# Editing a nanobody against an ASCH domain-containing protein

The target is an ASCH domain-containing protein from Alphaproteobacteria: MLPEKALSVRQPWAWAIMFAGKDIENRSWQAVNHGLSVCGEIVLHAAKGMTQQEYEDAADFMASIGVTCPPPYDLWRGAVIGTVEVVDVVRESASPWFFGPRGLVLRNPKPVAPVAVNGALGYFDWQSRRTDQFPEPARWMLPRGRPQPEAPRTHDLFTATERERPT

The starting nanobody, numbered sequentially rather than by an antibody scheme: QVQLVEYGGGSVQAGGYLRLSCVASGSNFGLYAMGWYRQAPGKERELVASISFNGIPNYADSVKGRFTISRDNAKNTVYLQMNSLKPEDTAVYYCAANSLASRYTDYWGQGTQVTVSS

Backbone model:
């Protein structure tokens, strides 16, 4: 059973939390003062929005620390993608993932089959925000000179029940 | 990145059995859903069986009750036990994988031939 509360994180940082060892989620001091505190286990939601500049800056940073960021079309967006524990809030950290001014300290990421969900600010109740479709890639996200990717090619590898019903 | 290599193909008479295996190289095998597809000459590639990262199997109607898919995450291996083989099971069998991390990118093996004689 997945946690009731979710936190939305923009890609590719959400991917890095689940798959690349990103152990800090950076937030403003205002966000922390208004409720982004220690919360225990939460659902990680990959936000729908990702600009080309955000992707390129994040991918460049990740390359500088030896992490290969996936291509932008291949990142799940508008979706729950896993669980993680928020165990501390810090003002400084030795983690290469800390940029500040505040950091939510994350542990124990556990990926799940993606579930389409509309995000919200702060910690939010995600189950009432489920949707039927994942966002399509924007044109800038697609490989150069290629048509938009077709529907998932191995759709049968995940049963529809598993992809759309967290366990 | 993952690379997939199939083993265990061959020729067998109808009513016989074969066991296919697919060995994955790379990390994070437990994050992959795995499947077996097959393609007979002149036909489209079709899903035969799949197994989720949690070990939940699914089967095409044409093989249900005769084939069993399983996985061993410690060995980075997925298996297809094929019993009561029929001539219509003759095809190239492909291993396929999809990671939880990737919306669109698939990985495929080179294929292994299965031939079932009357």
């Amino acid at each position: 059973m997945l946690p009731e509360k979710a936190l939305s994180v923009r890609q590719p940082w959400a991917w890095a939390i689940m798959f690349a060892g990103k152990d800090i989620e950076n937030r403003s001091w205002q966000a922390v003062n208004h409720g982004l505190s220690v919360c225990g286990e939460i659902v990680l939601h990959a936000a729908k929005g990702m600009t080309q500049q955000e992707y390129e800056d994040a991918a460049d940073f990740m390359a500088s620390i030896g992490v290969t960021c996936p291509p932008p079309y291949d990142l799940w967006r508008g979706a729950v993608i896993g669980t993680v524990e928020v165990v501390d809030v810090v003002r400084e950290s030795a983690s290469p993932w800390f940029f500040g001014p505040r950091g939510l300290v994350l542990r124990n990421p556990k990926p799940v089959a993606p579930v389409a969900v509309n995000g919200a600010l702060g910690y939010f109740d995600w189950q009432s925000r489920r949707t039927d479709q994942f966002p399509e890639p924007a044109r800038w996200m697609l490989p150069r000179g290629r048509p938009q990717p077709e529907a998932p090619r191995t759709h049968d590898l995940f049963t529809a029940t598993e992809r759309e019903r967290p366990t | 990145q993952v690379q997939l290599v199939e083993y265990g193909g061959g020729s067998v008479q109808a009513g016989g059995y074969l066991r296919l295996s697919c060995v994955a190289s790379g990390s994070n095998f437990g994050l992959y859903a795995m499947g077996w597809y097959r393609q007979a000459p002149g036909k489209e590639r079709e899903l035969v069986a799949s197994i989720s990262f949690n070990g939940i199997p699914n089967y095409a109607d044409s093989v249900k009750g005769r084939f069993t898919i399983s996985r061993d995450n410690a060995k980075n291996t997925v298996y297809l036990q094929m019993n009561s083989l029929k001539p219509e099971d003759t095809a190239v069998y492909y291993c396929a994988a999809n990671s939880l991390a990737s919306r669109y990118t698939d990985y495929w093996g080179q294929g292994t031939q299965v031939t079932v004689s009357s």

Every structure and outcome here is a prediction, with no measured affinity behind it.

## The loops facing target D74 and L157

Q: Are binder edits S50N and R103N predicted to be deleterious to binding?

A: Yes, severely. In the starting design, S50 in CDR2 rests against target L157. R103 in CDR3 lies against target D74 and W76 and hydrogen-bonds to D74 and the P135 backbone. The variant has no reliable pose, so neither edit can be singled out. The start remains the running best.

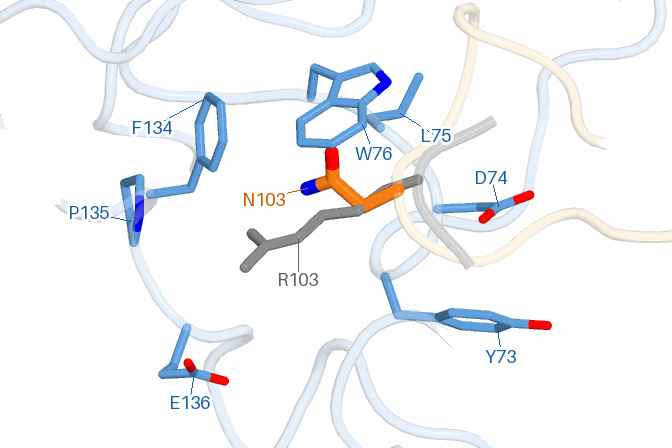
R103N, overlaid on the earlier pose near target D74, W76 and P135, with the old side chain gray, the new one orange and target residues blue. Only one of the repeated predictions is pictured each time, with dashes for its possible hydrogen bonds; the text goes by what most predictions agree on, which may be fewer bonds.

Q: Does the A33W and T105D variant represent a predicted improvement?

A: No, a large regression, with no dependable pose. Binder A33 in CDR1 sits against target L157 and F158, where tryptophan may not fit. Binder T105 hydrogen-bonds to target D74, which an aspartate could repel.

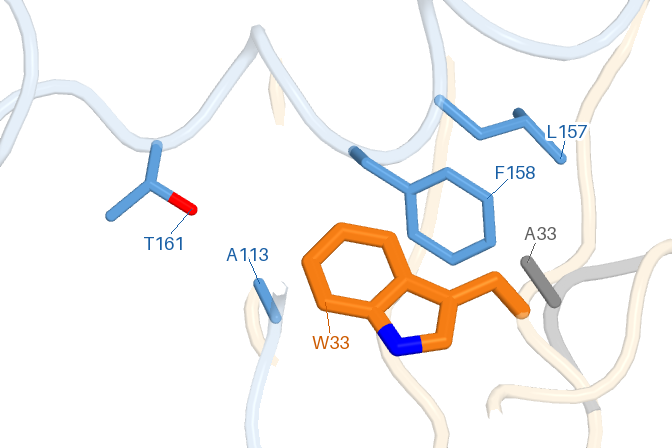
A33W beside target L157 and F158.

Q: Are S50D and R103V expected to improve binding?

A: No, they make it much worse. Binder D50 leaves target L157 and only grazes A160. Binder V103 keeps its backbone bonds to target D74 but loses the bond to P135, plausibly for lack of arginine's reach. Binder L100 also loses target F158.

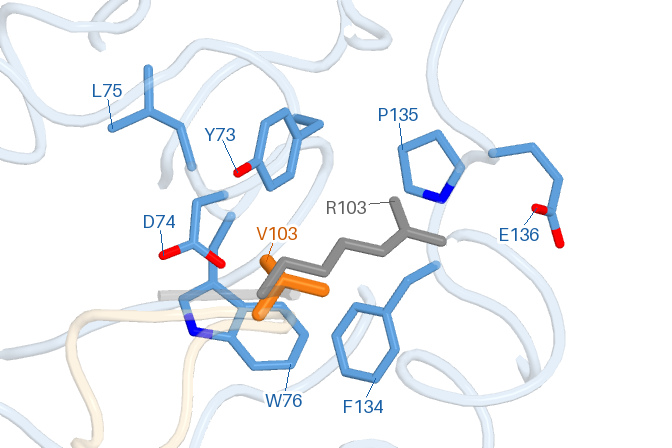
R103V near target D74, W76 and P135.

## CDR3 and the surface around target F19 and F158

Q: What's the predicted binding outcome of L100V and D106Q?

A: An improvement, and both edits enter the running best. Binder V100 gives up leucine's contacts with target P111, V112 and A113 but keeps F19, F158 and the backbone bond to W76. Binder Q106 loses aspartate's hydrogen bond to target T154 and merely brushes L157. Meanwhile, binder F53 gains target V112 and binder N98 gains L157, so the benefit may come from neighbours settling differently.

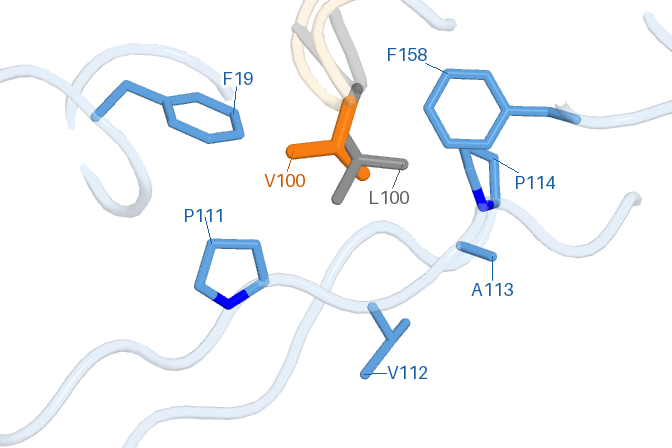
L100V among target F19, P111, V112, A113 and F158.

Q: What do S99I and Y104W do to modelled binding?

A: They weaken it. Binder position 99 hardly reaches target F158 with either side chain. Binder W104 keeps tyrosine's contacts with target Y73, D74 and P137, and adds a hydrogen bond to the Y73 backbone. These contacts do not explain the decline, and both edits are dropped.

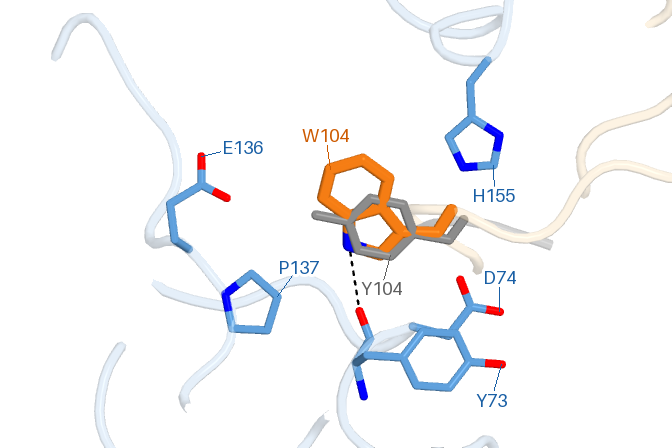
Y104W beside target Y73, D74 and P137.

Q: Are L31V and N98P predicted to harm binding?

A: Yes, badly, and no convincing pose emerges. In the running best, binder L31 touches target F19, and binder N98 touches L157 and F158. Valine shortens the first side chain, while proline restricts the backbone at the base of CDR3. Either could be responsible.

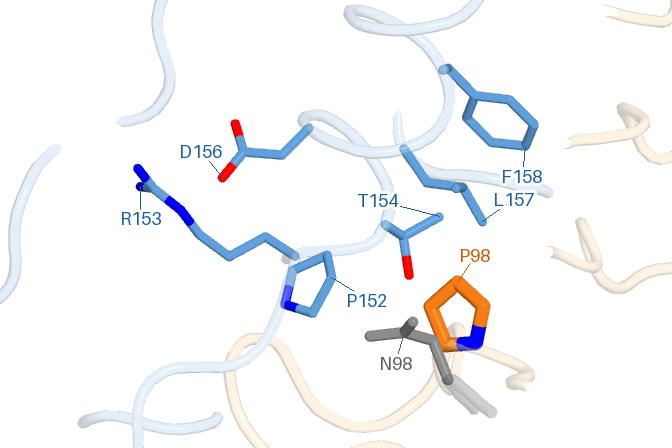
N98P near target L157 and F158.

Q: Is the A33S and Q106V variant a predicted improvement?

A: Yes, and it becomes the running best. The pose shifts: binder S33 keeps target F158 but releases L157, and binder S50 gains F158. Binder position 106 trades a faint contact with target L157 for one with T154. Serine is still small, which may let the binder reseat around F158, though the credit belongs to the pair.

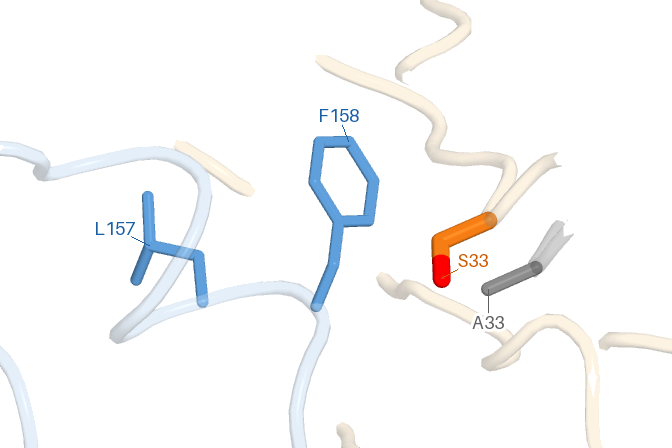
A33S beside target L157 and F158.

## Binder positions 102–104 and CDR1

Q: Do R103V and Y104S improve predicted binding?

A: No, they make it far worse, leaving no trustworthy pose. In the running best, binder R103 now also lies against target F134 and forms a salt bridge with E136. Binder Y104 meets target Y73, P137 and P149. Shrinking both probably strips away much of this edge of the interface.

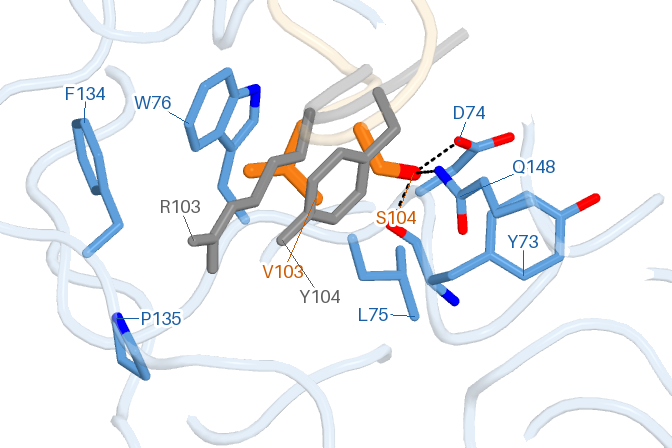
R103V and Y104S near target Y73, D74, W76 and F134.

Q: What's the computed outcome of G35F and S102N?

A: A large reduction. Binder N102 preserves serine's hydrogen bond to target D74. Binder G35 only skims target F158, whereas F35 presses against L157. However, binder S33 and S50 lose target F158, and binder F53 loses A113. The added ring may wedge the surfaces apart.

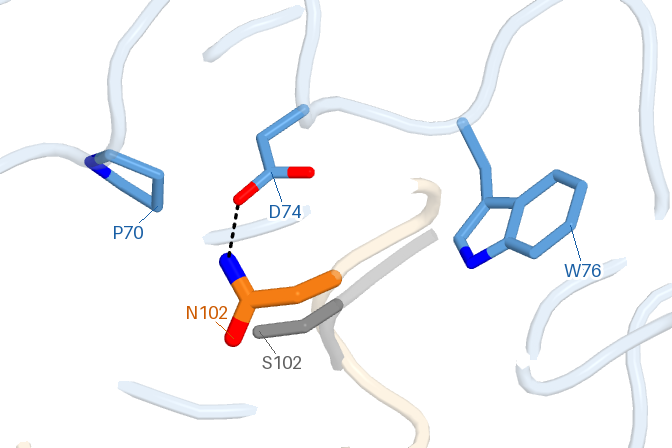
S102N near target D74 and W76.

Q: What are L31I and S33E expected to do to binding?

A: They weaken it. Binder I31 still meets target F19, and binder E33 adds target L157 to serine's contact with F158. Placing a charge against these hydrophobic side chains may cost more than the added contact returns.

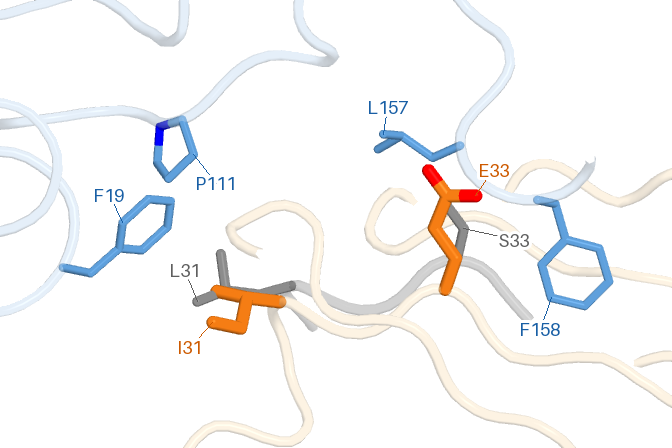
S33E and L31I with target F19, P111, L157 and F158.

Q: Are G35I and R103H deleterious to predicted binding?

A: Yes, strongly, and the pose becomes uncertain. Isoleucine adds bulk at binder position 35, close to target F158. Histidine at binder position 103 is shorter than arginine and mostly uncharged, so it seems a poor partner for target P135 and E136.

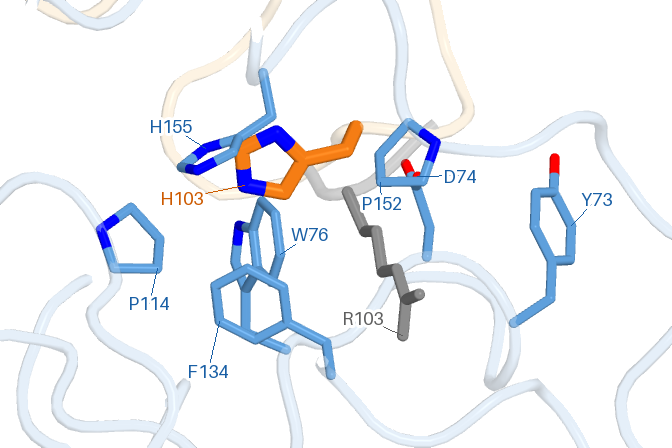
R103H, overlaid on the earlier pose near target D74, W76 and F134.

Q: Does the S33A and R103P variant represent a computed improvement?

A: No, a steep regression. Binder A33 touches target F158 as serine does. Binder P103, which has no backbone NH, loses the hydrogen bonds to target D74 and P135 and the salt bridge to E136. In a shifted pose it bonds to the backbone of target R153 instead. Since earlier running bests carry A33, proline is the likelier cause.

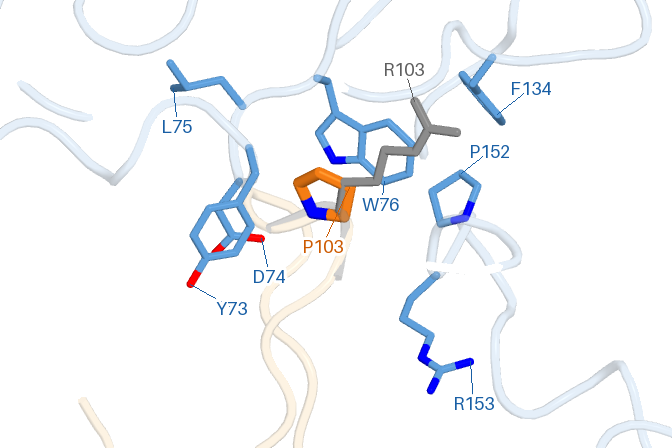
R103P among target D74, W76, P152 and R153.

## The surfaces at target F19, V112 and F158

Q: Are L31G and I56T predicted to improve binding?

A: No, they make it much worse. Binder G31 has no side chain to cover target F19, the pose moves, and binder R103 loses target F134. Binder position 56 in CDR2 has no lasting target contact before or after, which casts more suspicion on the glycine.

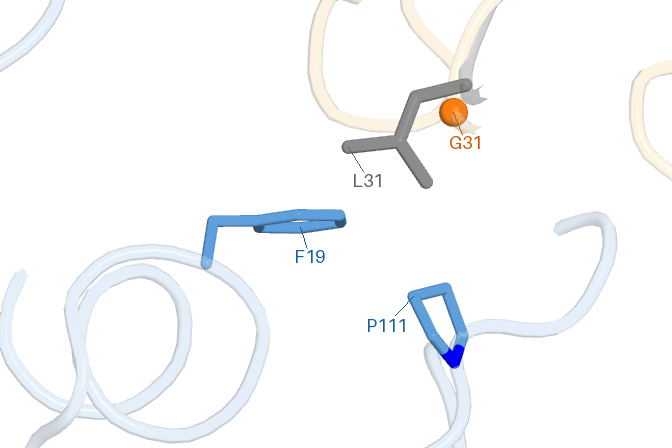
L31G beside target F19 and P111.

Q: What's the modelled outcome of F53I and Y104L?

A: A sharp reduction. Binder I53 keeps target V112 but loses A113, and binder L104 keeps target Y73 but loses P137 and P149. As the pose shifts, binder R103 loses target F134, its bond to P135 and part of its bonding to D74. Aromatic rings may cover these surfaces better than branched side chains do.

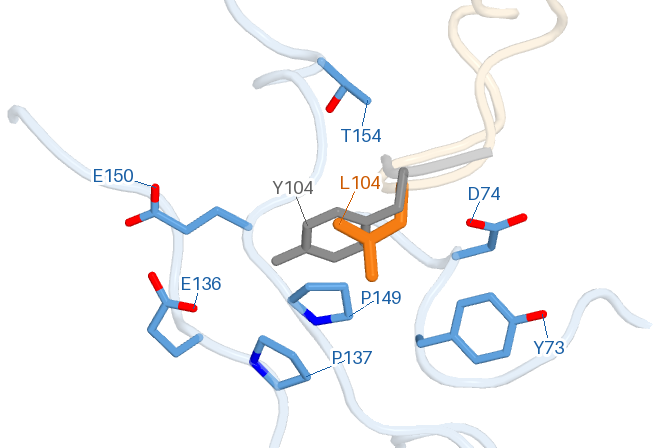
Y104L near target Y73, P137 and P149.

Q: What do N54E and N98R do to predicted binding?

A: They strengthen it, and both join the running best. Binder position 54 makes no persistent target contact with either residue. Binder N98 touches target T154 and F158, whereas R98 gives up T154, stays against F158 and hydrogen-bonds to its backbone. Arginine's long stem and polar tip may suit this spot, although the edits are not tested separately.

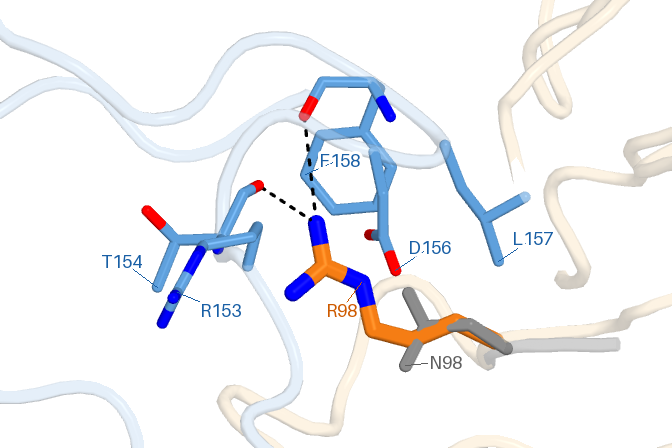
N98R near target T154 and F158.

Q: Are S33L and S50F expected to be deleterious to binding?

A: Yes, and neither is kept. Binder L33 meets target F158 and binder F50 meets L157, just as the serines do. The larger side chains find no new partners. Crowding is possible, but the contacts do not show a cause.

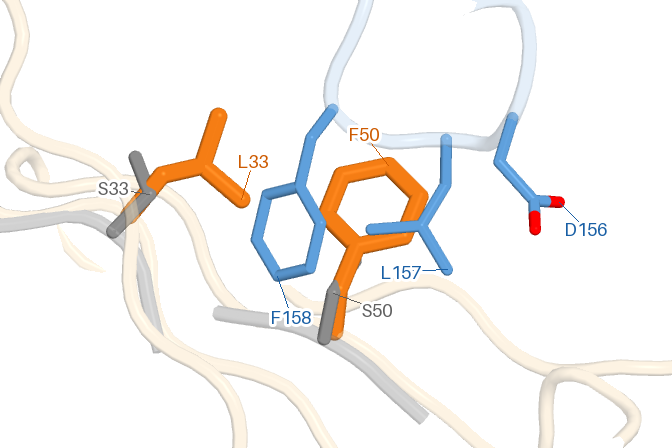
S50F and S33L beside target L157 and F158.

## The interface as a whole

The best design overall carries A33S, N54E, N98R, L100V and D106V. It has a confidently modelled interface and is predicted to bind far better than the start: QVQLVEYGGGSVQAGGYLRLSCVASGSNFGLYSMGWYRQAPGKERELVASISFEGIPNYADSVKGRFTISRDNAKNTVYLQMNSLKPEDTAVYYCAARSVASRYTVYWGQGTQVTVSS

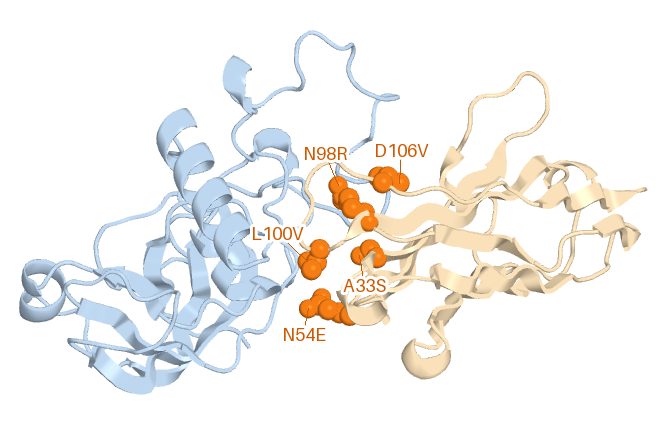
The final complex, with the target pale blue, the binder pale orange and side chains that differ from the start as orange spheres.

The predictions favor a CDR3 anchored on target D74 by hydrogen bonds from binder S102, R103, Y104 and T105. Keep arginine at 103, where it reaches target W76, F134 and P135, and tyrosine at 104, against target Y73 and P137.

They also favor hydrophobic cover for target F19 from binder L31, V100 and A101, and for target V112 and A113 from binder F53. Near target L157 and F158, they favor small residues at binder positions 33, 35 and 50, with R98 reaching the F158 backbone. Binder Y37 in the framework touches target L157 and hydrogen-bonds to D156. The hydrogen bond from binder position 106 to target T154 appears dispensable.

Because every edit comes paired, these preferences are inferences. The modelled outcomes argue against bulk or negative charge at binder positions 33 and 50, bulk at 35, proline at 98, an acid at 105, and replacing L31, R103 or Y104.